The starting design was a 116-residue nanobody, modelled against an ester cyclase from a Candidatus Rokubacteria bacterium. No binding was measured: every structure and outcome described here was computed.

Target sequence: MPESENKALVRRLLEELRDGWHPATIEKYFAPDYQRHLTATSTPLTRDEQRQRAIRLRVAFPDAQATLEDIFAEGDRVAYRLTIRGTHTGEFLGVPAAGRRVAVSFIAIVRIVDGKLVEEWGGLDQPDLIRQMRGSPSAS

Starting nanobody: EVQLQASGGGLVQAGGSLRLSCAASRSLSSLVYMGWYRQAPGKQRELVASIWRSGSLLYPDSVKGRFAISRDNAENTVYLQMNSLKPEDTAVYYCNTLLDDGESFWGQGTQVTVSS

This is the structural model for those sequences.
């Protein structure tokens, strides 16, 4: 079934990204016209801009690892939820590193056409990440 | 691809010192970052020291003042000097590096055991 194949594709992509955002992995899984929507109104990121953004995150959290918590598919879309854990080791989002451990939610929807990601929405819970990087208590 | 070889672990009495080495298969100038991490059984891996290509250093409070990271570009090696060791420092120690594109590599661990 296409939905089952699309989930398998996303699982393989997530596994390959653990080692880094290599150009070969990008070519294999992402369409050349891939767009990532960070907000409802901002200009979408290109494939290369998304790669560069992911690299900046890795550089700030060299030991980061993701656990796949949920994955669902309907039609040409896959929704997934990760918990990303790491140590804040480099400056990020204007916050100097203090070596604090973080665990942050990542939720995204991707649209898949002809075995490649063509669109993506969602991402990290940045307010929670910033609170954890600063050592602030979680808001209730 | 970068290969990292960590060494220098062993058994030491509390209050003693050890020096760990992490030899890289590539020039240190091509690496953005070198970090030392440790993991005790049943615990999460934790950062203990890092050095950036710029020379910026980071130590968590648990080891600050006791551990020192340094590098020798001629030897392609990063060192962790561990002083005033405590039983709580007992762990497998790993080194990690990044390339400019965020690609990450880990060495095999070296065991450090601190007896009371």
């Amino acid at each position: 079934m296409p939905e089952s194949e699309n989930k398998a594709l996303v699982r393989r992509l997530l596994e390959e990204l653990r080692d880094g955002w290599h150009p070969a992995t990008i070519e294999k899984y992402f369409a050349p016209d891939y767009q990532r929507h960070l907000t409802a109104t901002s200009t979408p990121l290109t494939r290369d801009e998304q790669r560069q953004r992911a690299i900046r995150l890795r550089v700030a959290f060299p030991d980061a690892q993701a656990t796949l918590e949920d994955i669902f598919a309907e039609g040409d879309r896959v929704a997934y939820r990760l918990t990303i854990r790491g140590t804040h080791t480099g400056e990020f989002l204007g916050v100097p590193a203090a070596g604090r451990r973080v665990a942050v939610s990542f939720i995204a929807i991707v649209r898949i056409v002809d075995g490649k990601l063509v669109e993506e929405w969602g991402g990290l819970d940045q307010p929670d990440l910033i609170r954890q990087m600063r050592g602030s208590p979680s808001a209730s | 691809e970068v290969q990292l070889q960590a060494s220098g672990g062993g058994l030491v009495q509390a209050g003693g010192s050890l020096r760990l080495s992490c030899a890289a298969s590539r020039s240190l100038s091509s690496l953005v970052y070198m970090g030392w991490y440790r993991q005790a059984p049943g615990k999460q891996r934790e950062l203990v020291a890092s050095i950036w290509r710029s020379g910026s250093l980071l130590y968590p409070d648990s080891v600050k003042g006791r551990f020192a990271i340094s590098r020798d570009n001629a030897e392609n090696t990063v060192y962790l000097q561990m002083n005033s060791l405590k039983p709580e420092d007992t762990a497998v120690y790993y080194c990690n590096t990044l390339l400019d594109d965020g690609e990450s590599f880990w060495g095999q661990g070296t065991q450090v055991t601190v007896s009371s």

Residues are numbered sequentially along each chain, with no antibody numbering scheme. The nanobody sat on a patch made largely of target loops. Its Y33 (CDR1), W52 and L58 (CDR2) gathered around target T89, while its framework residues Y37 and W106 met target D63, and L47 met target T87. From CDR3, L98 lay against target R58, V59 and P62, D101 formed a salt bridge with target R51, and E103 reached target H22.

The first mutant was W52->D, in CDR2, where the tryptophan had rested on target V59, T89 and G90. Under this swap, interaction with the target was predicted to be disfavoured. The aspartate found no stable partner, and binder Y33 lost touch with target T89. A small, charged side chain probably could not replace a broad ring on this uncharged surface.

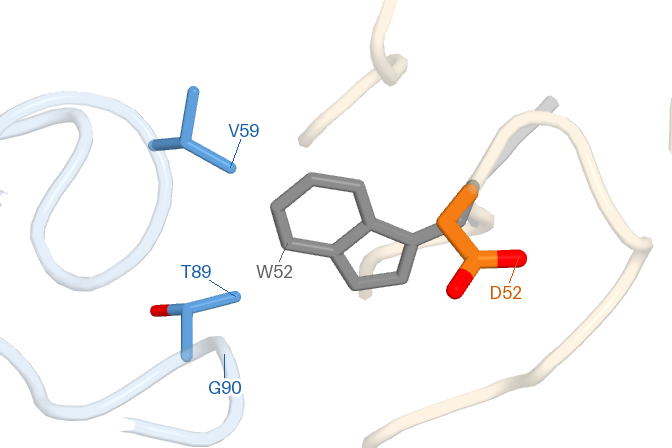
The W52->D swap beside target V59, T89 and G90, with the old side chain in gray, the new one in orange and target residues in blue. Only one of the repeated predictions is pictured each time, with dashes for its possible hydrogen bonds; some don't hold up in repeat predictions, and the text doesn't count them.

E103->F changed a CDR3 glutamate that had leaned on target H22 and hydrogen-bonded to it. Once the swap was made, the modelled interaction was strengthened. The phenylalanine gave up the hydrogen bond but spread across target D19, G20 and H22. Covering more of this loop, and removing a negative charge near target D19, may both have helped. This mutant became the working design.

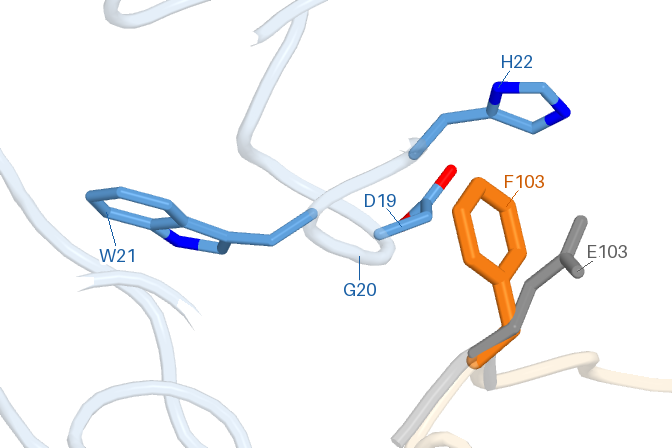
E103->F with target D19, G20, W21 and H22.

L58->S replaced the CDR2 leucine that lay against target T89, A97, A98 and G99. Relative to the working design, it was predicted to disfavour complex formation strongly. The nanobody could no longer be placed on the target with confidence, so there were no new contacts to read. Serine was likely too small and polar to cover these residues.

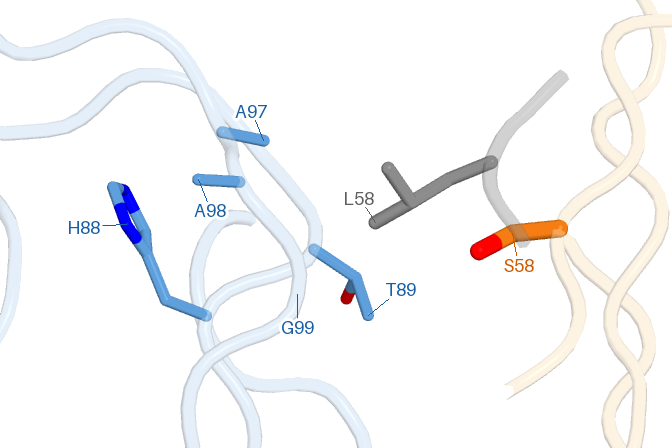
L58->S with target H88, T89, A97, A98 and G99.

S104->R altered a CDR3 serine whose only link to the target was a backbone-to-backbone hydrogen bond with D19. Predicted engagement of the target intensified. The arginine kept that bond, lay against target D19 and R58, formed a salt bridge with D19, and hydrogen-bonded to the backbone of target R18, P62 and A64. Binder N96 also gained a hydrogen bond to the target P62 backbone. This network apparently outweighed the cost of bringing a positive charge near target R58. The swap joined F103 in the working design.

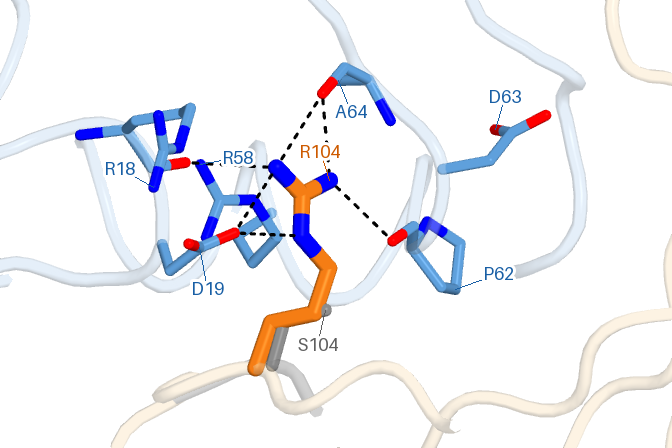
S104->R with target R18, D19, R58, P62, D63 and A64.

Y33->F removed the hydroxyl from the CDR1 ring that sat on target P62 and T89. Set against the working design, the mutant was computed to roughly match it. Phenylalanine touched the same residues, although binder W52 lost a contact it had by then made with target P62. The hydroxyl seemed to add little. The working design kept its tyrosine.

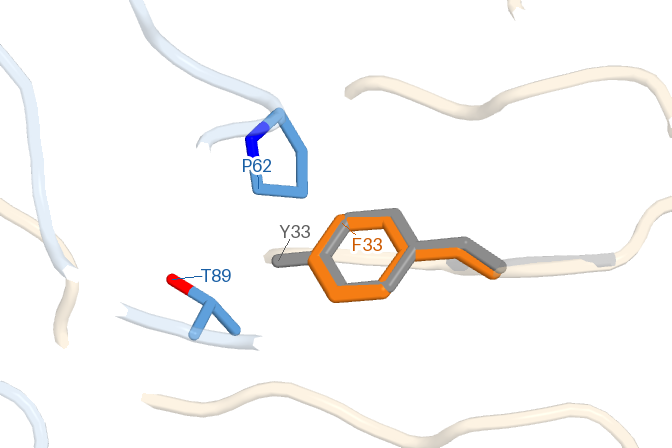
Y33->F with target P62 and T89.

L58->F put an aromatic ring in place of the binder leucine, which was now touching target T89 and A98. With this variant, the predicted interaction was heavily disfavoured. The ring met target A98 and G99 but not T89, and binder Y33 lost T89 as well. Taken with the serine mutant, this suggested that the site needed leucine's size and shape as well as its hydrophobicity.

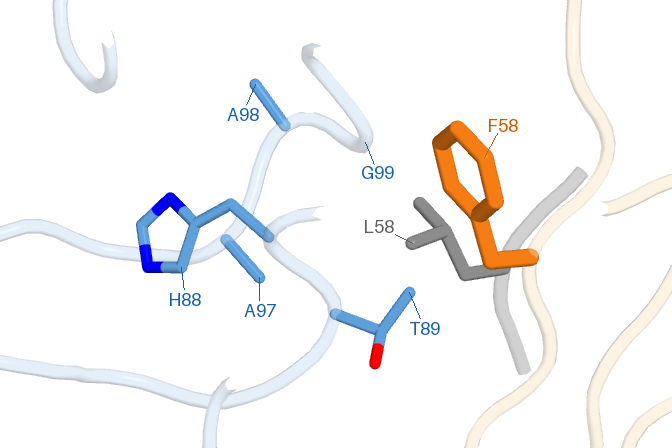
L58->F with target H88, T89, A97, A98 and G99.

R104->N exchanged the binder arginine, with its salt bridge to target D19 and its bonds to the backbone of target R18, P62 and A64, for a shorter, neutral amide. After the swap, the modelled interaction was severely undermined. Asparagine only grazed target D19, R58 and P62, and binder N96 lost its hydrogen bond to target P62. Polarity alone seemed insufficient without arginine's reach and charge.

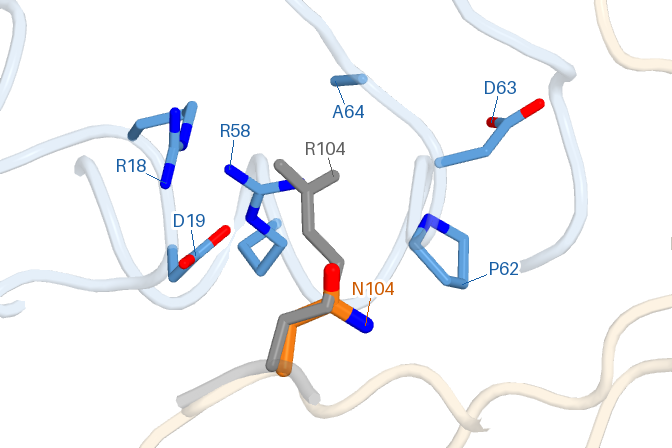
R104->N with target R18, D19, R58, P62, D63 and A64.

R104->G removed the same side chain altogether, taking it from between target D19, R58 and the P62 loop. Compared with the working design, it appeared in the model to disfavour the complex. Only the backbone bond to target D19 remained, and binder W52 and N96 both let go of target P62. Losing the arginine's network was the likely cause, though the contacts did not show why glycine cost less than asparagine.

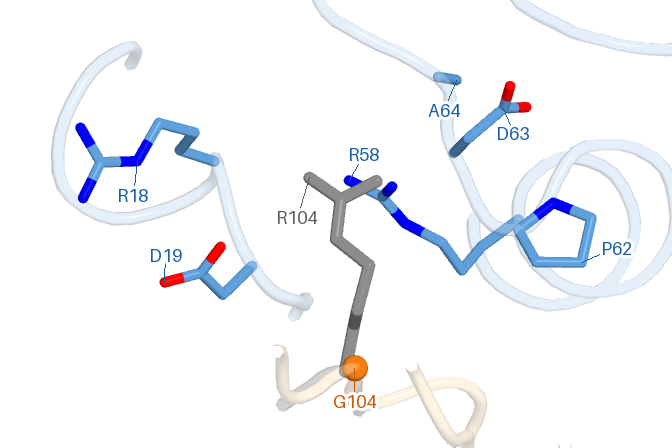
R104->G with target R18, D19, R58, P62, D63 and A64.

R104->Y offered a large, neutral ring where the arginine had paired with target D19 and bonded to the nearby backbone. Computed engagement of the target waned sharply. Tyrosine hydrogen-bonded to the backbone of target R58 and F61 and rested on R58, P62 and A64, while the backbone of binder G102 gained a bond to target R58. However, the links to target D19 disappeared, and binder L98 came away from target R58 and P62. The new contacts probably could not repay those losses.

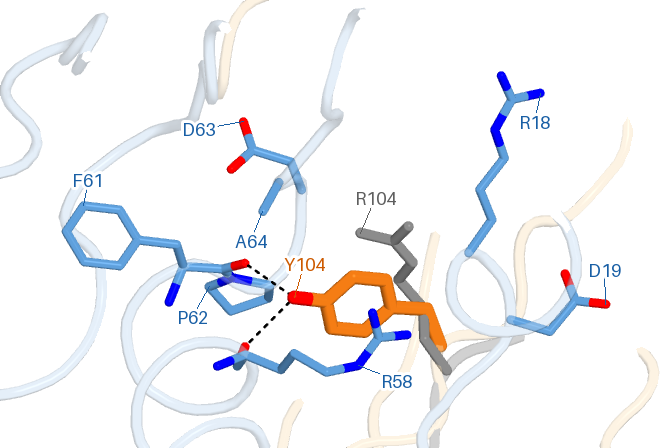
R104->Y with target R18, D19, R58, F61, P62, D63 and A64.

L58->N placed a polar side chain of about leucine's size at the CDR2 position touching target T89 and A98. The mutant was predicted to underperform the working design by a wide margin. No reliable binding arrangement emerged. Alongside serine and phenylalanine, this implied that the position needed a good fit and a nonpolar surface together.

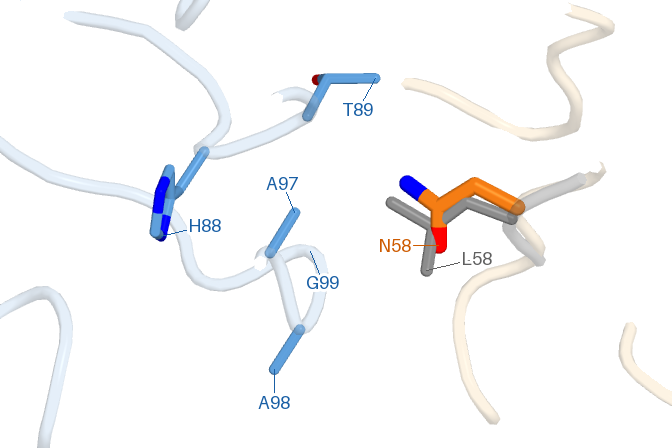
L58->N laid onto the earlier design's pose, with target H88, T89, A97, A98 and G99.

L98->D introduced a negative charge at the CDR3 leucine that nestled against target R58, V59 and P62. Under this swap, interaction was expected to be strongly disfavoured. The model gave no trustworthy placement for the nanobody. Although target R58 might have offered a salt bridge, the leucine had probably been valuable as nonpolar cover for the valine and proline, where burying a carboxylate would be costly.

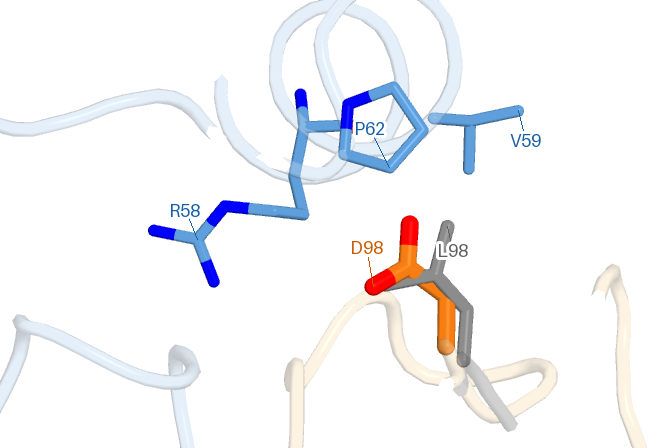
L98->D laid onto the earlier design's pose, with target R58, V59 and P62.

Y33->L traded the CDR1 ring on target P62 and T89 for a branched aliphatic side chain. With the swap in place, the predicted interaction was greatly weakened. Leucine still touched target P62 but missed T89, and binder W52 lost its contact with P62. Since phenylalanine had been tolerated, an aromatic ring was probably what allowed this position to span the two target residues.

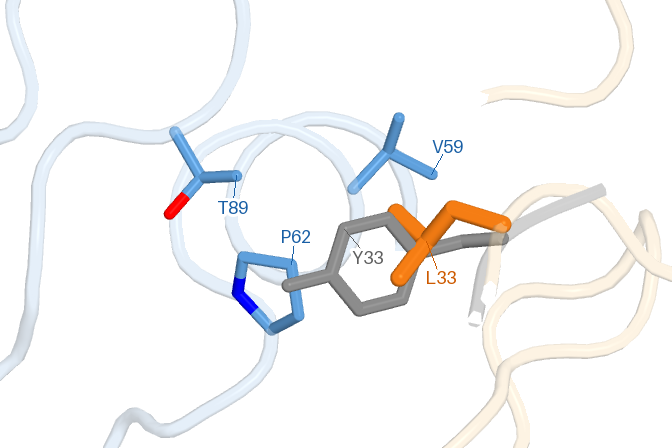
Y33->L with target V59, P62 and T89.

L99->R changed a CDR3 leucine that had no lasting contact with the target. Relative to the working design, it was predicted to favour complex formation. The arginine made no lasting contact either, so the interface did not explain the gain. An indirect effect on CDR3 shape or overall charge was possible. The swap was carried forward with F103 and R104.

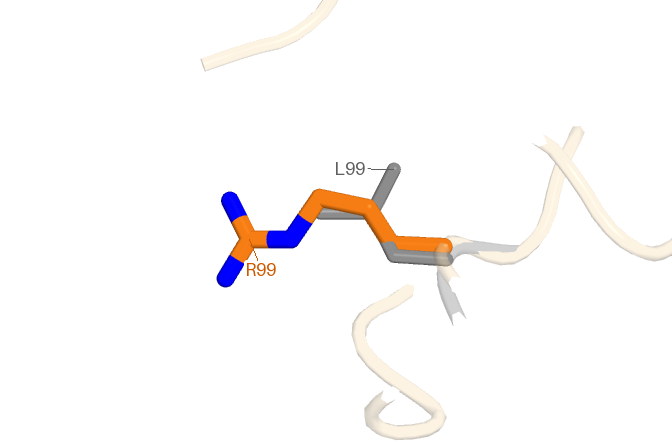
L99->R, with no target residue close enough to be drawn.

D101->W replaced a CDR3 aspartate that by this stage only brushed target R51 and I55. Modelled engagement of the target waned. The tryptophan settled on target I55, and the backbone of binder R45 gained a hydrogen bond to target R101. These added contacts did not account for the decline, though losing a negative charge near target R51 may have contributed.

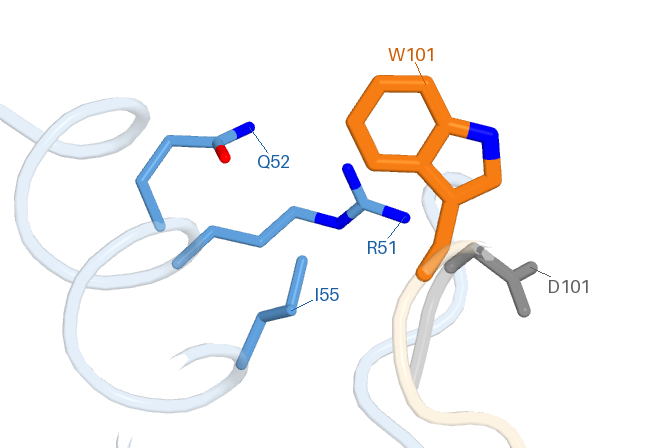
D101->W with target R51, Q52 and I55.

N96->L swapped out the asparagine at the base of CDR3 that hydrogen-bonded to the backbone of target P62. In the prediction, the mutant stood about level with the working design. Leucine lay against target P62 and D63, so nonpolar contact seemed to make up for the missing bond. The working design retained asparagine.

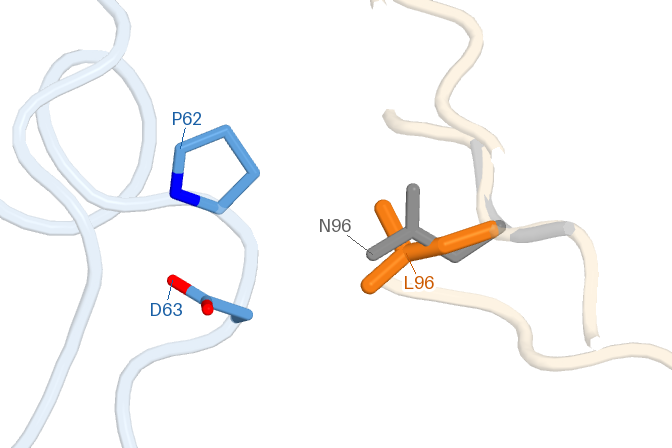
N96->L with target P62 and D63.

R104->S restored the original serine in place of the arginine linking target D19 to the backbone of target R18, P62 and A64. Under this variant, the computed interaction was very much disfavoured. Serine kept the backbone bond to target D19 and touched R58, but the salt bridge and side-chain hydrogen bonds were gone, as was the bond from binder N96 to target P62. The arginine's network evidently still mattered with binder R99 present.

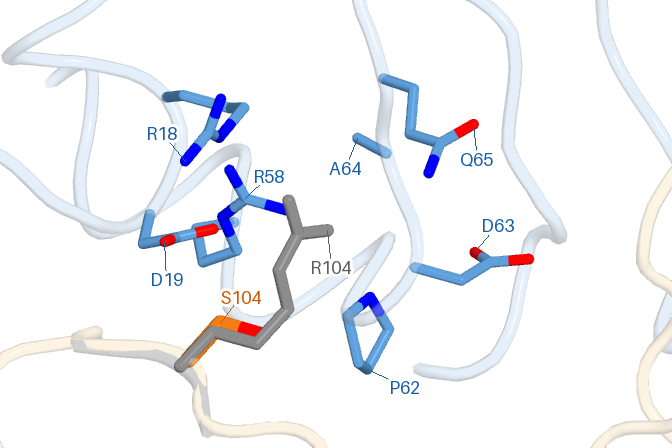
R104->S with target R18, D19, R58, P62, D63, A64 and Q65.

Y33->R put a long, positive side chain where the CDR1 ring lay on target P62 and T89. Once this was done, the predicted interaction was badly undermined. The nanobody adopted a different pose, in which the arginine lay against target D19 and formed a salt bridge with it. As with leucine, losing the ring probably removed support for the original fit, and the new charge pair did not compensate.

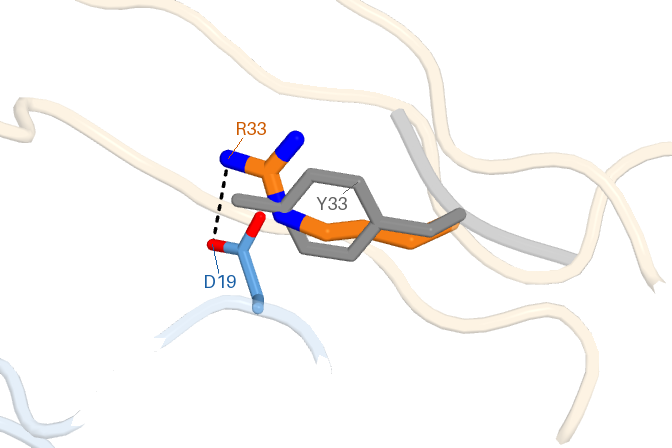
Y33->R with target D19, the old binder laid onto the new pose.

The best design overall carried E103->F, S104->R and L99->R, all in CDR3. It was predicted to bind far better than the starting nanobody, and its interface was modelled with confidence.

Final nanobody: EVQLQASGGGLVQAGGSLRLSCAASRSLSSLVYMGWYRQAPGKQRELVASIWRSGSLLYPDSVKGRFAISRDNAENTVYLQMNSLKPEDTAVYYCNTLRDDGFRFWGQGTQVTVSS

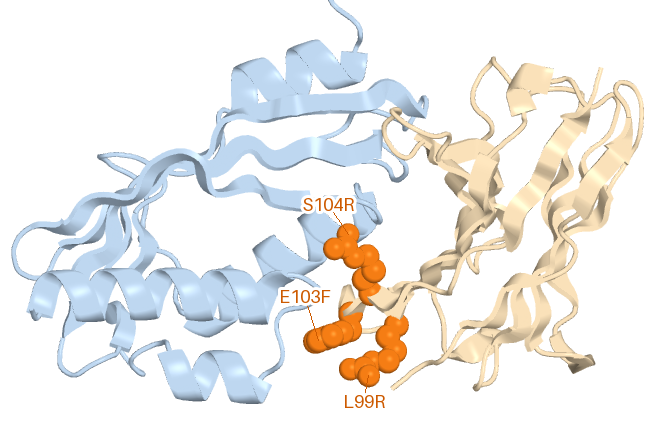
The whole final complex, with the target in pale blue, the binder in pale orange and the side chains that differ from the start as orange spheres.

On this target, the predictions favoured close-fitting nonpolar cover for the surface running from V59 and P62 to T89 and A98. In the binder, that meant an aromatic ring at 33 (tyrosine or phenylalanine), tryptophan at 52, and leucine at 58 and 98. At the target's D19 loop, they favoured phenylalanine at binder 103 and arginine at 104, where no other residue tried matched its combination of a salt bridge and hydrogen bonds to the target backbone. Binder 96 accepted asparagine or leucine, and arginine was preferred at 99 for no visible reason. Framework contacts with target D63, T87 and R101 completed the interface but went untested.

The predictions argued against charge at binder 33, 52 or 98, leucine at 33, polar or bulkier residues at 58, tryptophan at 101, and giving up the arginine at 104. They favoured added contacts where the existing hold on target D19, P62 and T89 stayed intact, though extra contact alone did not guarantee a gain.